The target is 6,7-dimethyl-8-ribityllumazine synthase from a Gammaproteobacteria bacterium.

Target sequence: MSKEKYNILVISSEFNEDIVNNLYVGVKKCFENKKVLADIKEIKVPGAFELPYMAKQALDNNSKNIDCIITLGCVIKGETAHFEFISSACANALAQLTLQSKVPIMFGVITTYNKSQALDRSKTNFDNKDNLNIGYNVANAAIKTLITLKEI

Starting minibinder: GFFVFKGSIKDMTLEDLEKYYRDMYQWYLSLLEKAGSKELVEKLKKKFEAFLKDFRENGAKLTPEENIMAFRDFMGDFLEKDGALPVVLAALQ

Predicted starting complex, target first:
């Protein structure tokens, strides 16, 4: 019984890079803590608006070599005239892609009213039981999804 | 192939930005064509030509981040105010 190594593609937005980098640290910490073998690759796009585009490109060109896509991003109110619309458009487009794909696509995009809220959801003090790092939590959901997929 | 962004936004050249714009534009155009929305296809073509002309004339005066934000505002207007988002979502199915 060989232990399978998962191929994980993380697609990260660069806007609010300090926040998003901390989410990525959370993803890696979760795989480490859960002792799940993974080859984790990261590609970057400018912002959350581009996450569905890049997820679609990855699926069309390389889906056989990807076990799971984790999308990471941060959208803070006031950064664009279309804050609410972009957040909804991203979530809806990723949901549509997930439904048509055999590769799970995890949604790790923080949408907040200010940077303080985004910082609270991206802290890297993983020893604190009150840590709410969304990157960690979305990776945990990804791991649970991957395990369940093998049983069906 | 398609645009793969390497490095930081702050390091994008005008050539990198134009490639990014064209790849995103072509993707949305293909979705509108798949949906059969000739009116939205023509509207996007016309608006993108105007956006690209302005970018070529004025983009060097802006940071890469400012240029990307201008593109996001352009696409946001098209998707929200011109009502293209529901058509795009339907084409993704």
């Amino acid at each position: 019984m060989s232990k399978e190594k998962y191929n994980i593609l993380v697609i990260s937005s660069e806007f609010n890079e300090d926040i998003v980098n901390n989410l990525y640290v959370g993803v890696k910490k979760c795989f480490e803590n859960k002792k799940v073998l993974a080859d984790i690759k990261e590609i970057k796009v400018p912002g959350a608006f581009e996450l569905p585009y890049m997820a679609k490109q990855a699926l069309d060109n390389n889906s056989k070599n990807i076990d799971c896509i984790i999308t990471l991003g941060c959208v803070i109110k006031g950064e664009t005239a279309h804050f609410e619309f972009i957040s909804s458009a991203c979530a809806n487009a990723l949901a549509q892609l997930t439904l048509q794909s055999k590769v799970p696509i995890m949604f790790g995009v923080i949408t907040t009213y200010n940077k303080s809220q985004a910082l609270d959801r991206s802290k890297t003090n993983f020893d604190n039981k009150d840590n709410l790092n969304i990157g960690y939590n979305v990776a945990n959901a990804a791991i649970k999804t991957l395990i369940t997929l093998k049983e069906i | 192939g398609f645009f793969v962004f390497k490095g930081s936004i702050k390091d994008m050249t005008l050539e990198d930005l134009e490639k990014y714009y064209r790849d995103m534009y072509q993707w949305y155009l293909s979705l509108l064509e798949k949906a059969g929305s000739k009116e939205l296809v023509e509207k996007l073509k016309k608006k993108f030509e105007a956006f690209l002309k302005d970018f070529r004339e004025n983009g060097a005066k802006l940071t890469p981040e400012e240029n990307i934000m201008a593109f996001r505002d352009f696409m946001g207007d098209f998707l929200e105010k011109d009502g293209a988002l529901p058509v795009v979502l339907a084409a993704l199915q």

All structures here are computed, and every effect on binding reflects how a prediction model rates the interface, with nothing measured.

## Step 1: M69N

The binder mutation M69N is predicted to leave binding about unchanged. In helix 3, methionine rests against the target's F15, and the smaller, polar asparagine keeps that contact, so methionine itself does not seem essential. A few new contacts elsewhere bring no net benefit, and the starting design remains the incumbent.

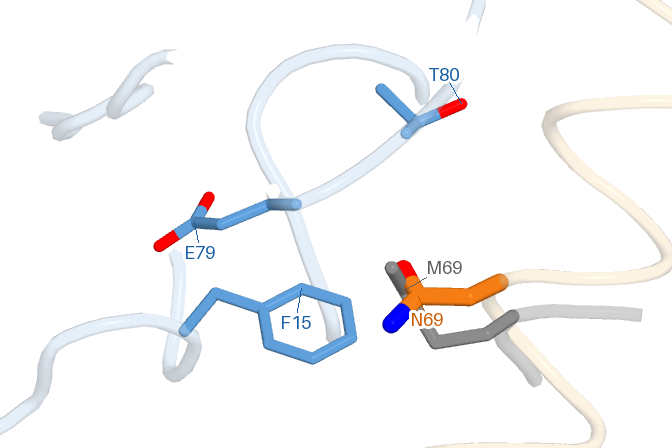
M69N near the target's F15, E79 and T80, with the old side chain gray, the new one orange and target residues blue. Here and below, any dashes link polar atoms that lie close in one sampled model; only those that persist from model to model count as bonds in the text.

## Step 2: Y20F + D73Q

This pair is inferior by the score and is dropped. In the incumbent, Y20 of helix 1 lies against the target's P46 and E50 and hydrogen-bonds to E50, while D73 only grazes the target's T80 to H82 loop. The mutant cannot be placed reliably on the target, so its contacts are unknown. Losing the tyrosine hydroxyl is a plausible cause, but D73Q could also contribute.

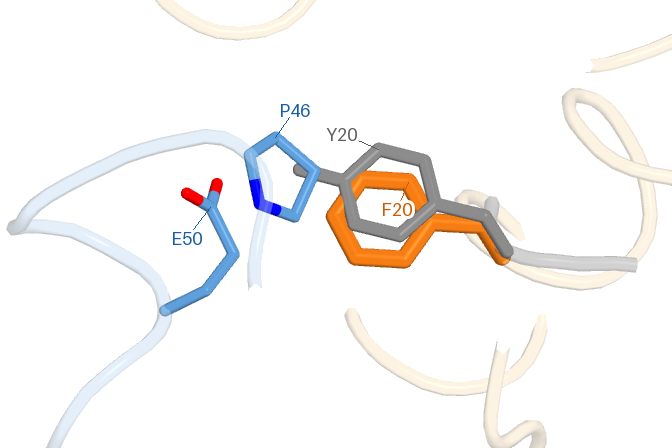
Y20F beside the target's P46 and E50.

## Step 3: F3L + L92Y

With F3L + L92Y, the score is essentially level. Binder loop position 3 hardly reaches the target with either residue. In helix 4, Y92 keeps leucine's contacts with the target's A93 and Q96 and its backbone hydrogen bond to Q100, and adds L97, while the binder's W27 and Q93 each lose a contact. A ring appears tolerable here, but the incumbent stays.

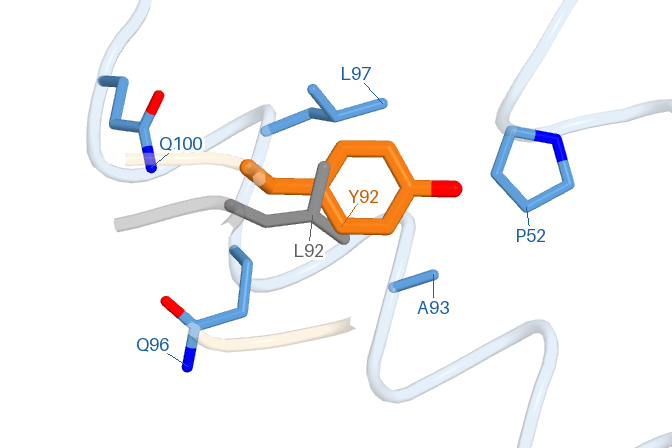
L92Y with the target's P52, A93, Q96, L97 and Q100.

## Step 4: G76A

G76A is predicted to boost binding and becomes the incumbent. Glycine in helix 3 only brushes the target's H82, whereas alanine's methyl group sits against both H82 and F85. It probably fills a small gap beside these rings, and alanine's greater helix propensity may help too.

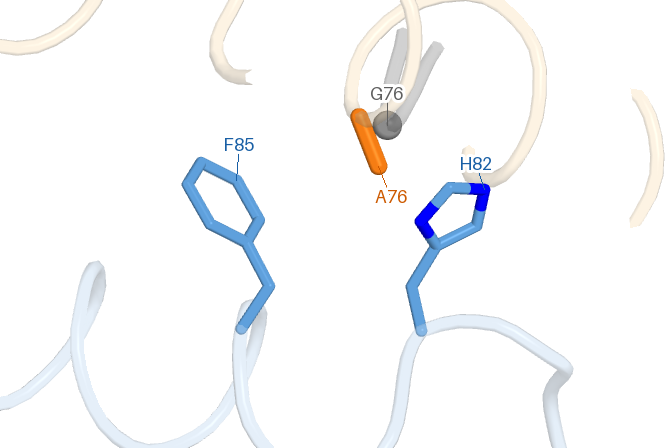
G76A next to the target's H82 and F85.

## Step 5: E65L

The E65L mutant is expected to be a weaker binder and is set aside. The helix 3 glutamate lies against the target's F15, which leucine scarcely reaches. Contacts also shift elsewhere, with gains along helix 3 and losses at the binder's F5, M24 and W27. Leucine may look like the natural partner for a phenyl ring, but reach could matter more here than hydrophobicity.

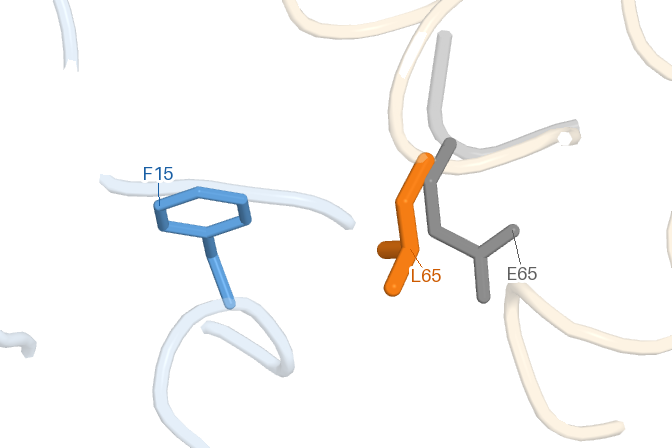
E65L and the target's F15.

## Step 6: E65K

Lysine at the same position is superior by the score, so E65K is carried forward. It contacts the target's F15 just as glutamate does, and the contacts alone do not explain the gain. Lysine's long, flexible chain can lie along a ring, and its positive charge may suit a target region that includes E14 and E79.

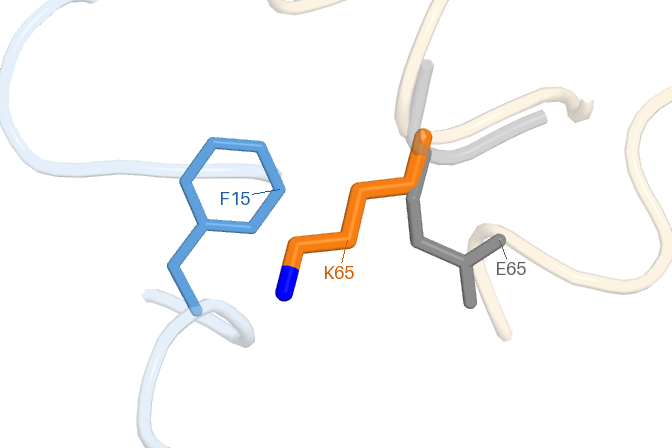
E65K and the target's F15.

## Step 7: Y28L

Y28L is predicted to diminish binding sharply and is rejected. The helix 1 tyrosine meets the target's F49, while leucine makes no lasting contact with the target. The binder's M24 also loses F49, and its F5 loses the target's V45 and P46. New contacts from helix 3 do not compensate, which suggests that the large ring both reaches F49 and helps seat the surrounding interface.

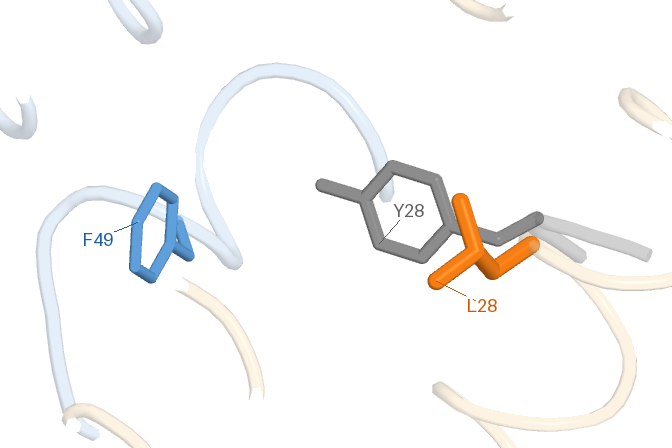
Y28L beside the target's F49.

## Step 8: R72H + Q93N

Together these give what is expected to be a stronger binder, the new incumbent. R72 in helix 3 touches the target's F15, F49 and I86. Histidine keeps both phenylalanines and trades I86 for E50, to which it hydrogen-bonds. At the binder's C-terminus, N93 gives up glutamine's hydrogen bond to the target's Q96, while neighboring L92 gains contact with the target's L97 and a backbone hydrogen bond to Q100. A compact ring that can also donate a hydrogen bond seems well suited to position 72, though neither mutation is tested alone.

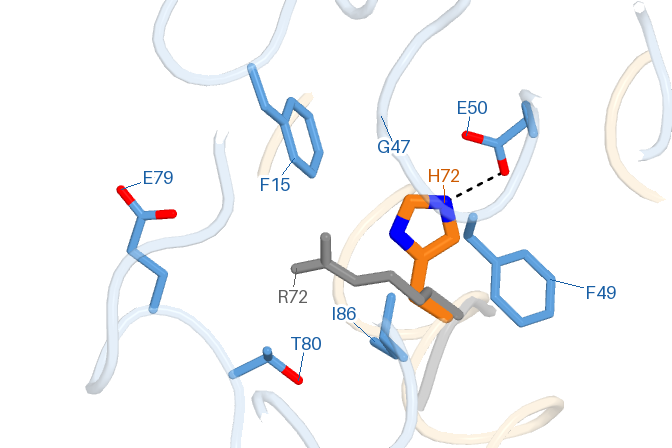
R72H among the target's F15, G47, F49, E50, E79, T80 and I86.

## Step 9: Y20L + M69Q + E80D

The triple mutant is inferior by the score and is not kept. L20 retains only a glancing contact with the target's P46 and E50, and the hydrogen bond to E50 is gone. Q69 keeps the target's F15 but loses E79, and D80 still touches the target's F85. As in step 2, removing Y20 accompanies a setback, which points toward the tyrosine without isolating it.

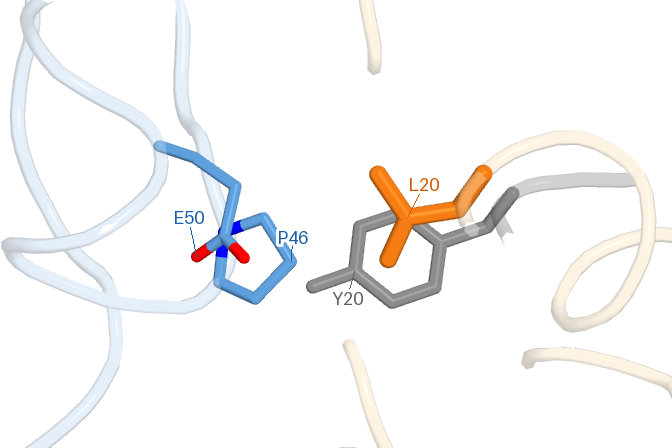
Y20L beside the target's P46 and E50.

## Step 10: W27V

A much weaker binder is expected from W27V, so tryptophan stays. Its broad indole in helix 1 spans the target's Y53 and K56, whereas valine reaches only Y53. The binder's L92 also loses its backbone hydrogen bond to the target's Q100. Valine probably leaves too much of this helical surface uncovered, and its β-branching is less favorable in a helix.

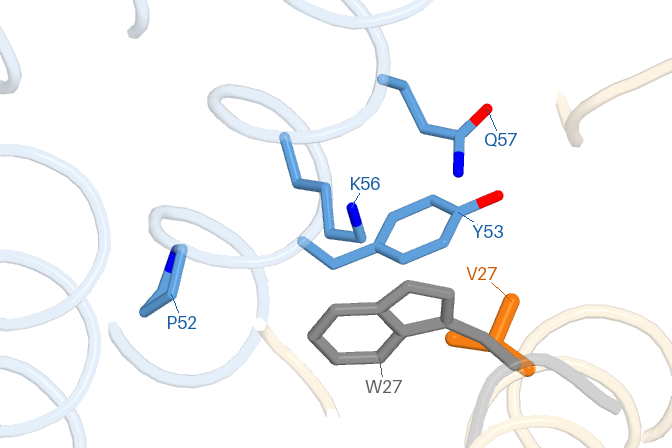
W27V facing the target's P52, Y53, K56 and Q57.

## Step 11: S8N + M75F + L89W

This combination is far inferior by the score and is discarded. In the binder's N-terminal loop, N8 loses serine's hydrogen bond to the target's E14. F75 touches the target's F49 as methionine does. In helix 4, W89 keeps the target's N92 and Q96 but loses A93. Elsewhere, the binder's D73 loses its hydrogen bond to the target's H82. Lost polar contacts and crowding by larger rings are both possible causes, and the three mutations cannot be separated.

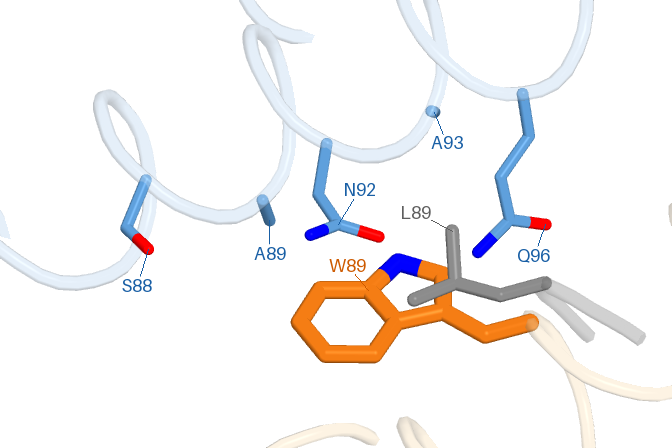
L89W with the target's S88, A89, N92, A93 and Q96.

## Step 12: V4L

No appreciable change in binding is predicted for V4L. Neither residue at this loop position engages the target consistently, so the extra carbon has little to act on. The incumbent is retained.

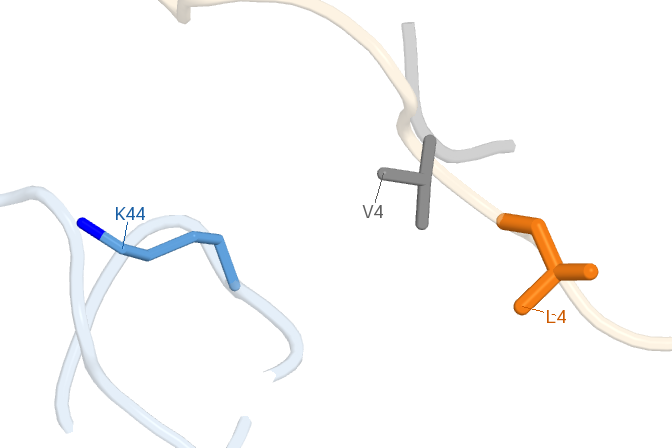
V4L near the target's K44.

## Step 13: L79M

L79M is comparable by the score and is not adopted. Like leucine, methionine in helix 3 contacts the target's F49 and F85, and the binder's A76 additionally reaches the target's I86. A flexible hydrophobic chain apparently fits these two rings about as well as leucine.

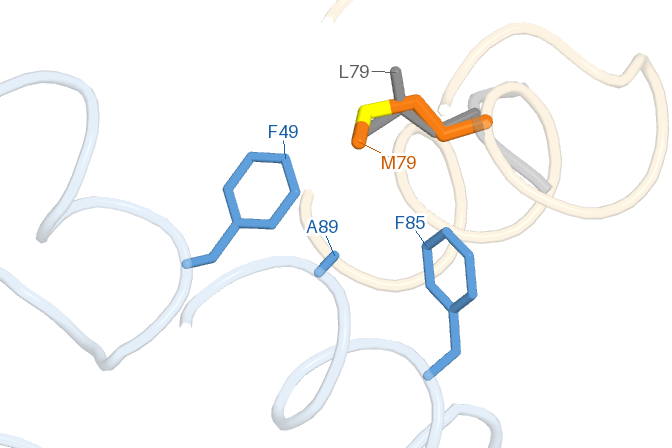
L79M with the target's F49, F85 and A89.

## Step 14: D77E

Predicted binding holds steady with D77E, leaving the incumbent in place. The helix 3 aspartate hydrogen-bonds to the target's H82, while the longer glutamate only skims it. That particular bond seems to contribute little.

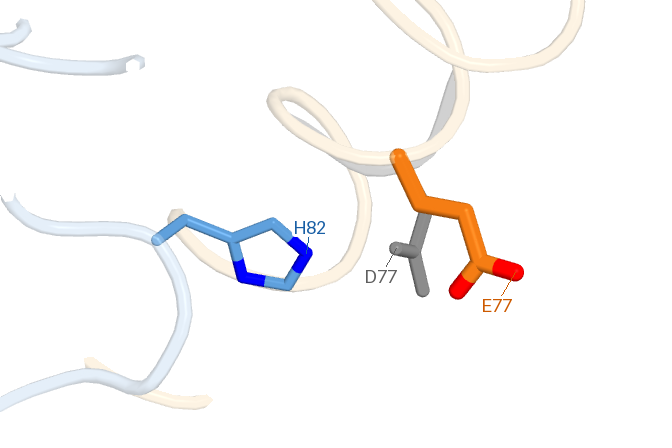
D77E next to the target's H82.

## Step 15: L92R

L92R is predicted to diminish binding greatly and is dropped. Leucine nestles against the target's A93 and L97, with a backbone hydrogen bond to Q100. Arginine loses that bond and makes only marginal contact. Since tyrosine is tolerated in step 3, the likely problem is a charged group on a nonpolar patch, more than size.

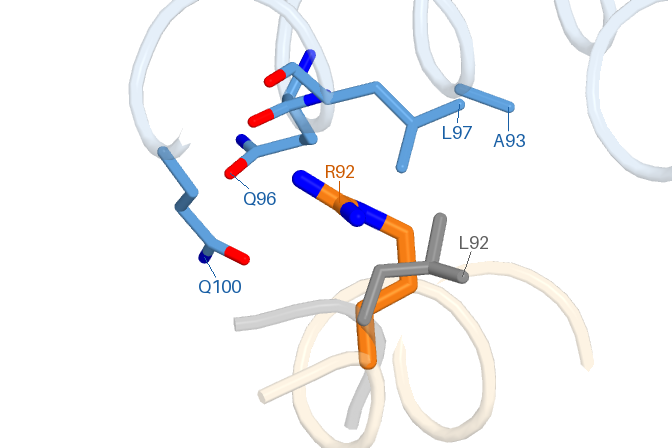
L92R with the target's A93, Q96, L97 and Q100.

## Step 16: L79I

Isoleucine at position 79 is inferior by the score, so leucine stays. It still touches the target's F49 and F85, but the binder's L85 loses the target's A89. Given that leucine and methionine both work, β-branching may be what disturbs the local fit.

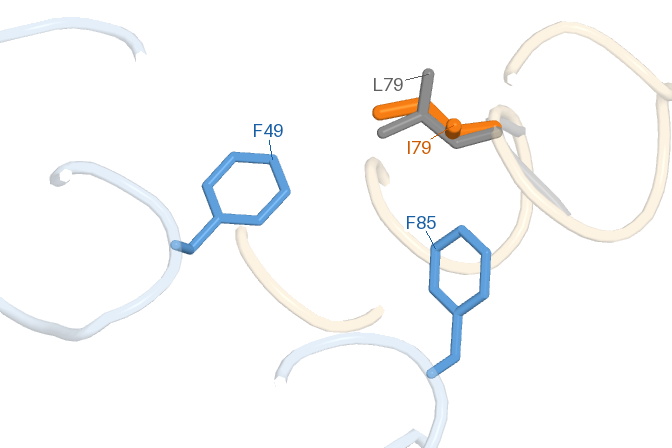
L79I beside the target's F49 and F85.

## Step 17: D23H + S37N + F74M

These three mutations are predicted to boost binding and are kept. In helix 1, aspartate hardly meets the target's Y53, whereas histidine rests against the ring and hydrogen-bonds to the residue. Positions 37 and 74 have no consistent target contact before or after. The binder's L92 gains a backbone hydrogen bond to the target's K56, while its M24 and L89 lose the target's F49 and Q96, respectively. H23 is the most direct explanation, although the other two could act through the binder's fold.

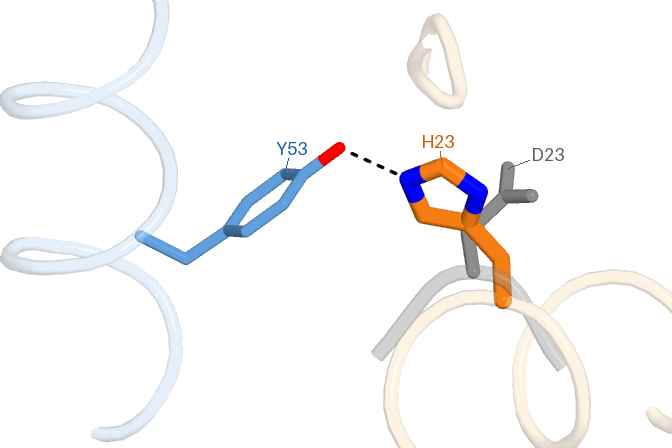
D23H next to the target's Y53.

## What the predictions favor

The best design overall carries D23H + S37N + E65K + R72H + F74M + G76A + Q93N. It is far superior to the start by the score, and its interface is modelled with confidence.

Final minibinder: GFFVFKGSIKDMTLEDLEKYYRHMYQWYLSLLEKAGNKELVEKLKKKFEAFLKDFRENGAKLTPKENIMAFHDMMADFLEKDGALPVVLAALN

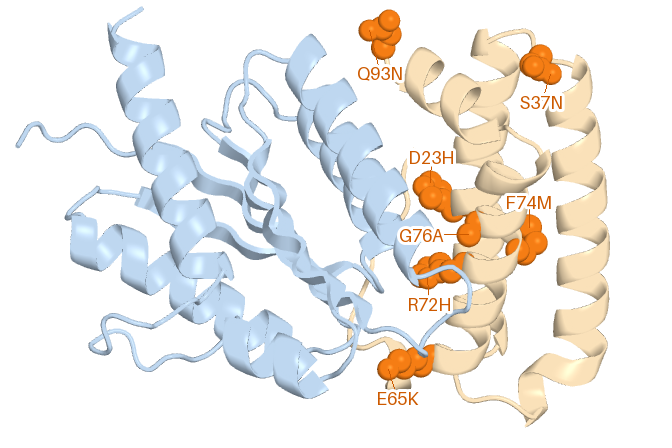
The final complex, with the target pale blue, the binder pale orange and side chains that differ from the start as orange spheres.

The predictions favor covering the target's aromatic residues with closely fitting side chains. The target's F49 and F85 take a ring at binder position 28, leucine or methionine at 79, and a small alanine at 76. Its Y53 and K56 take the broad W27, probably helped by H23. Its F15 suits a long lysine at binder position 65, and its A93 region suits an uncharged, largely hydrophobic residue at 92.

The favored designs also hydrogen-bond to the target's acids, with the binder's Y20 and H72 meeting E50, and its S8 and the I9 backbone meeting E14. The evidence for these side chains comes only from combined mutations. Conservative changes at binder positions 4 and 77, and asparagine at 69, make little predicted difference.

The changes to avoid in the binder are shrinking W27 or Y28, placing arginine at 92, β-branching at 79 and leucine at 65, and probably removing the Y20 hydroxyl.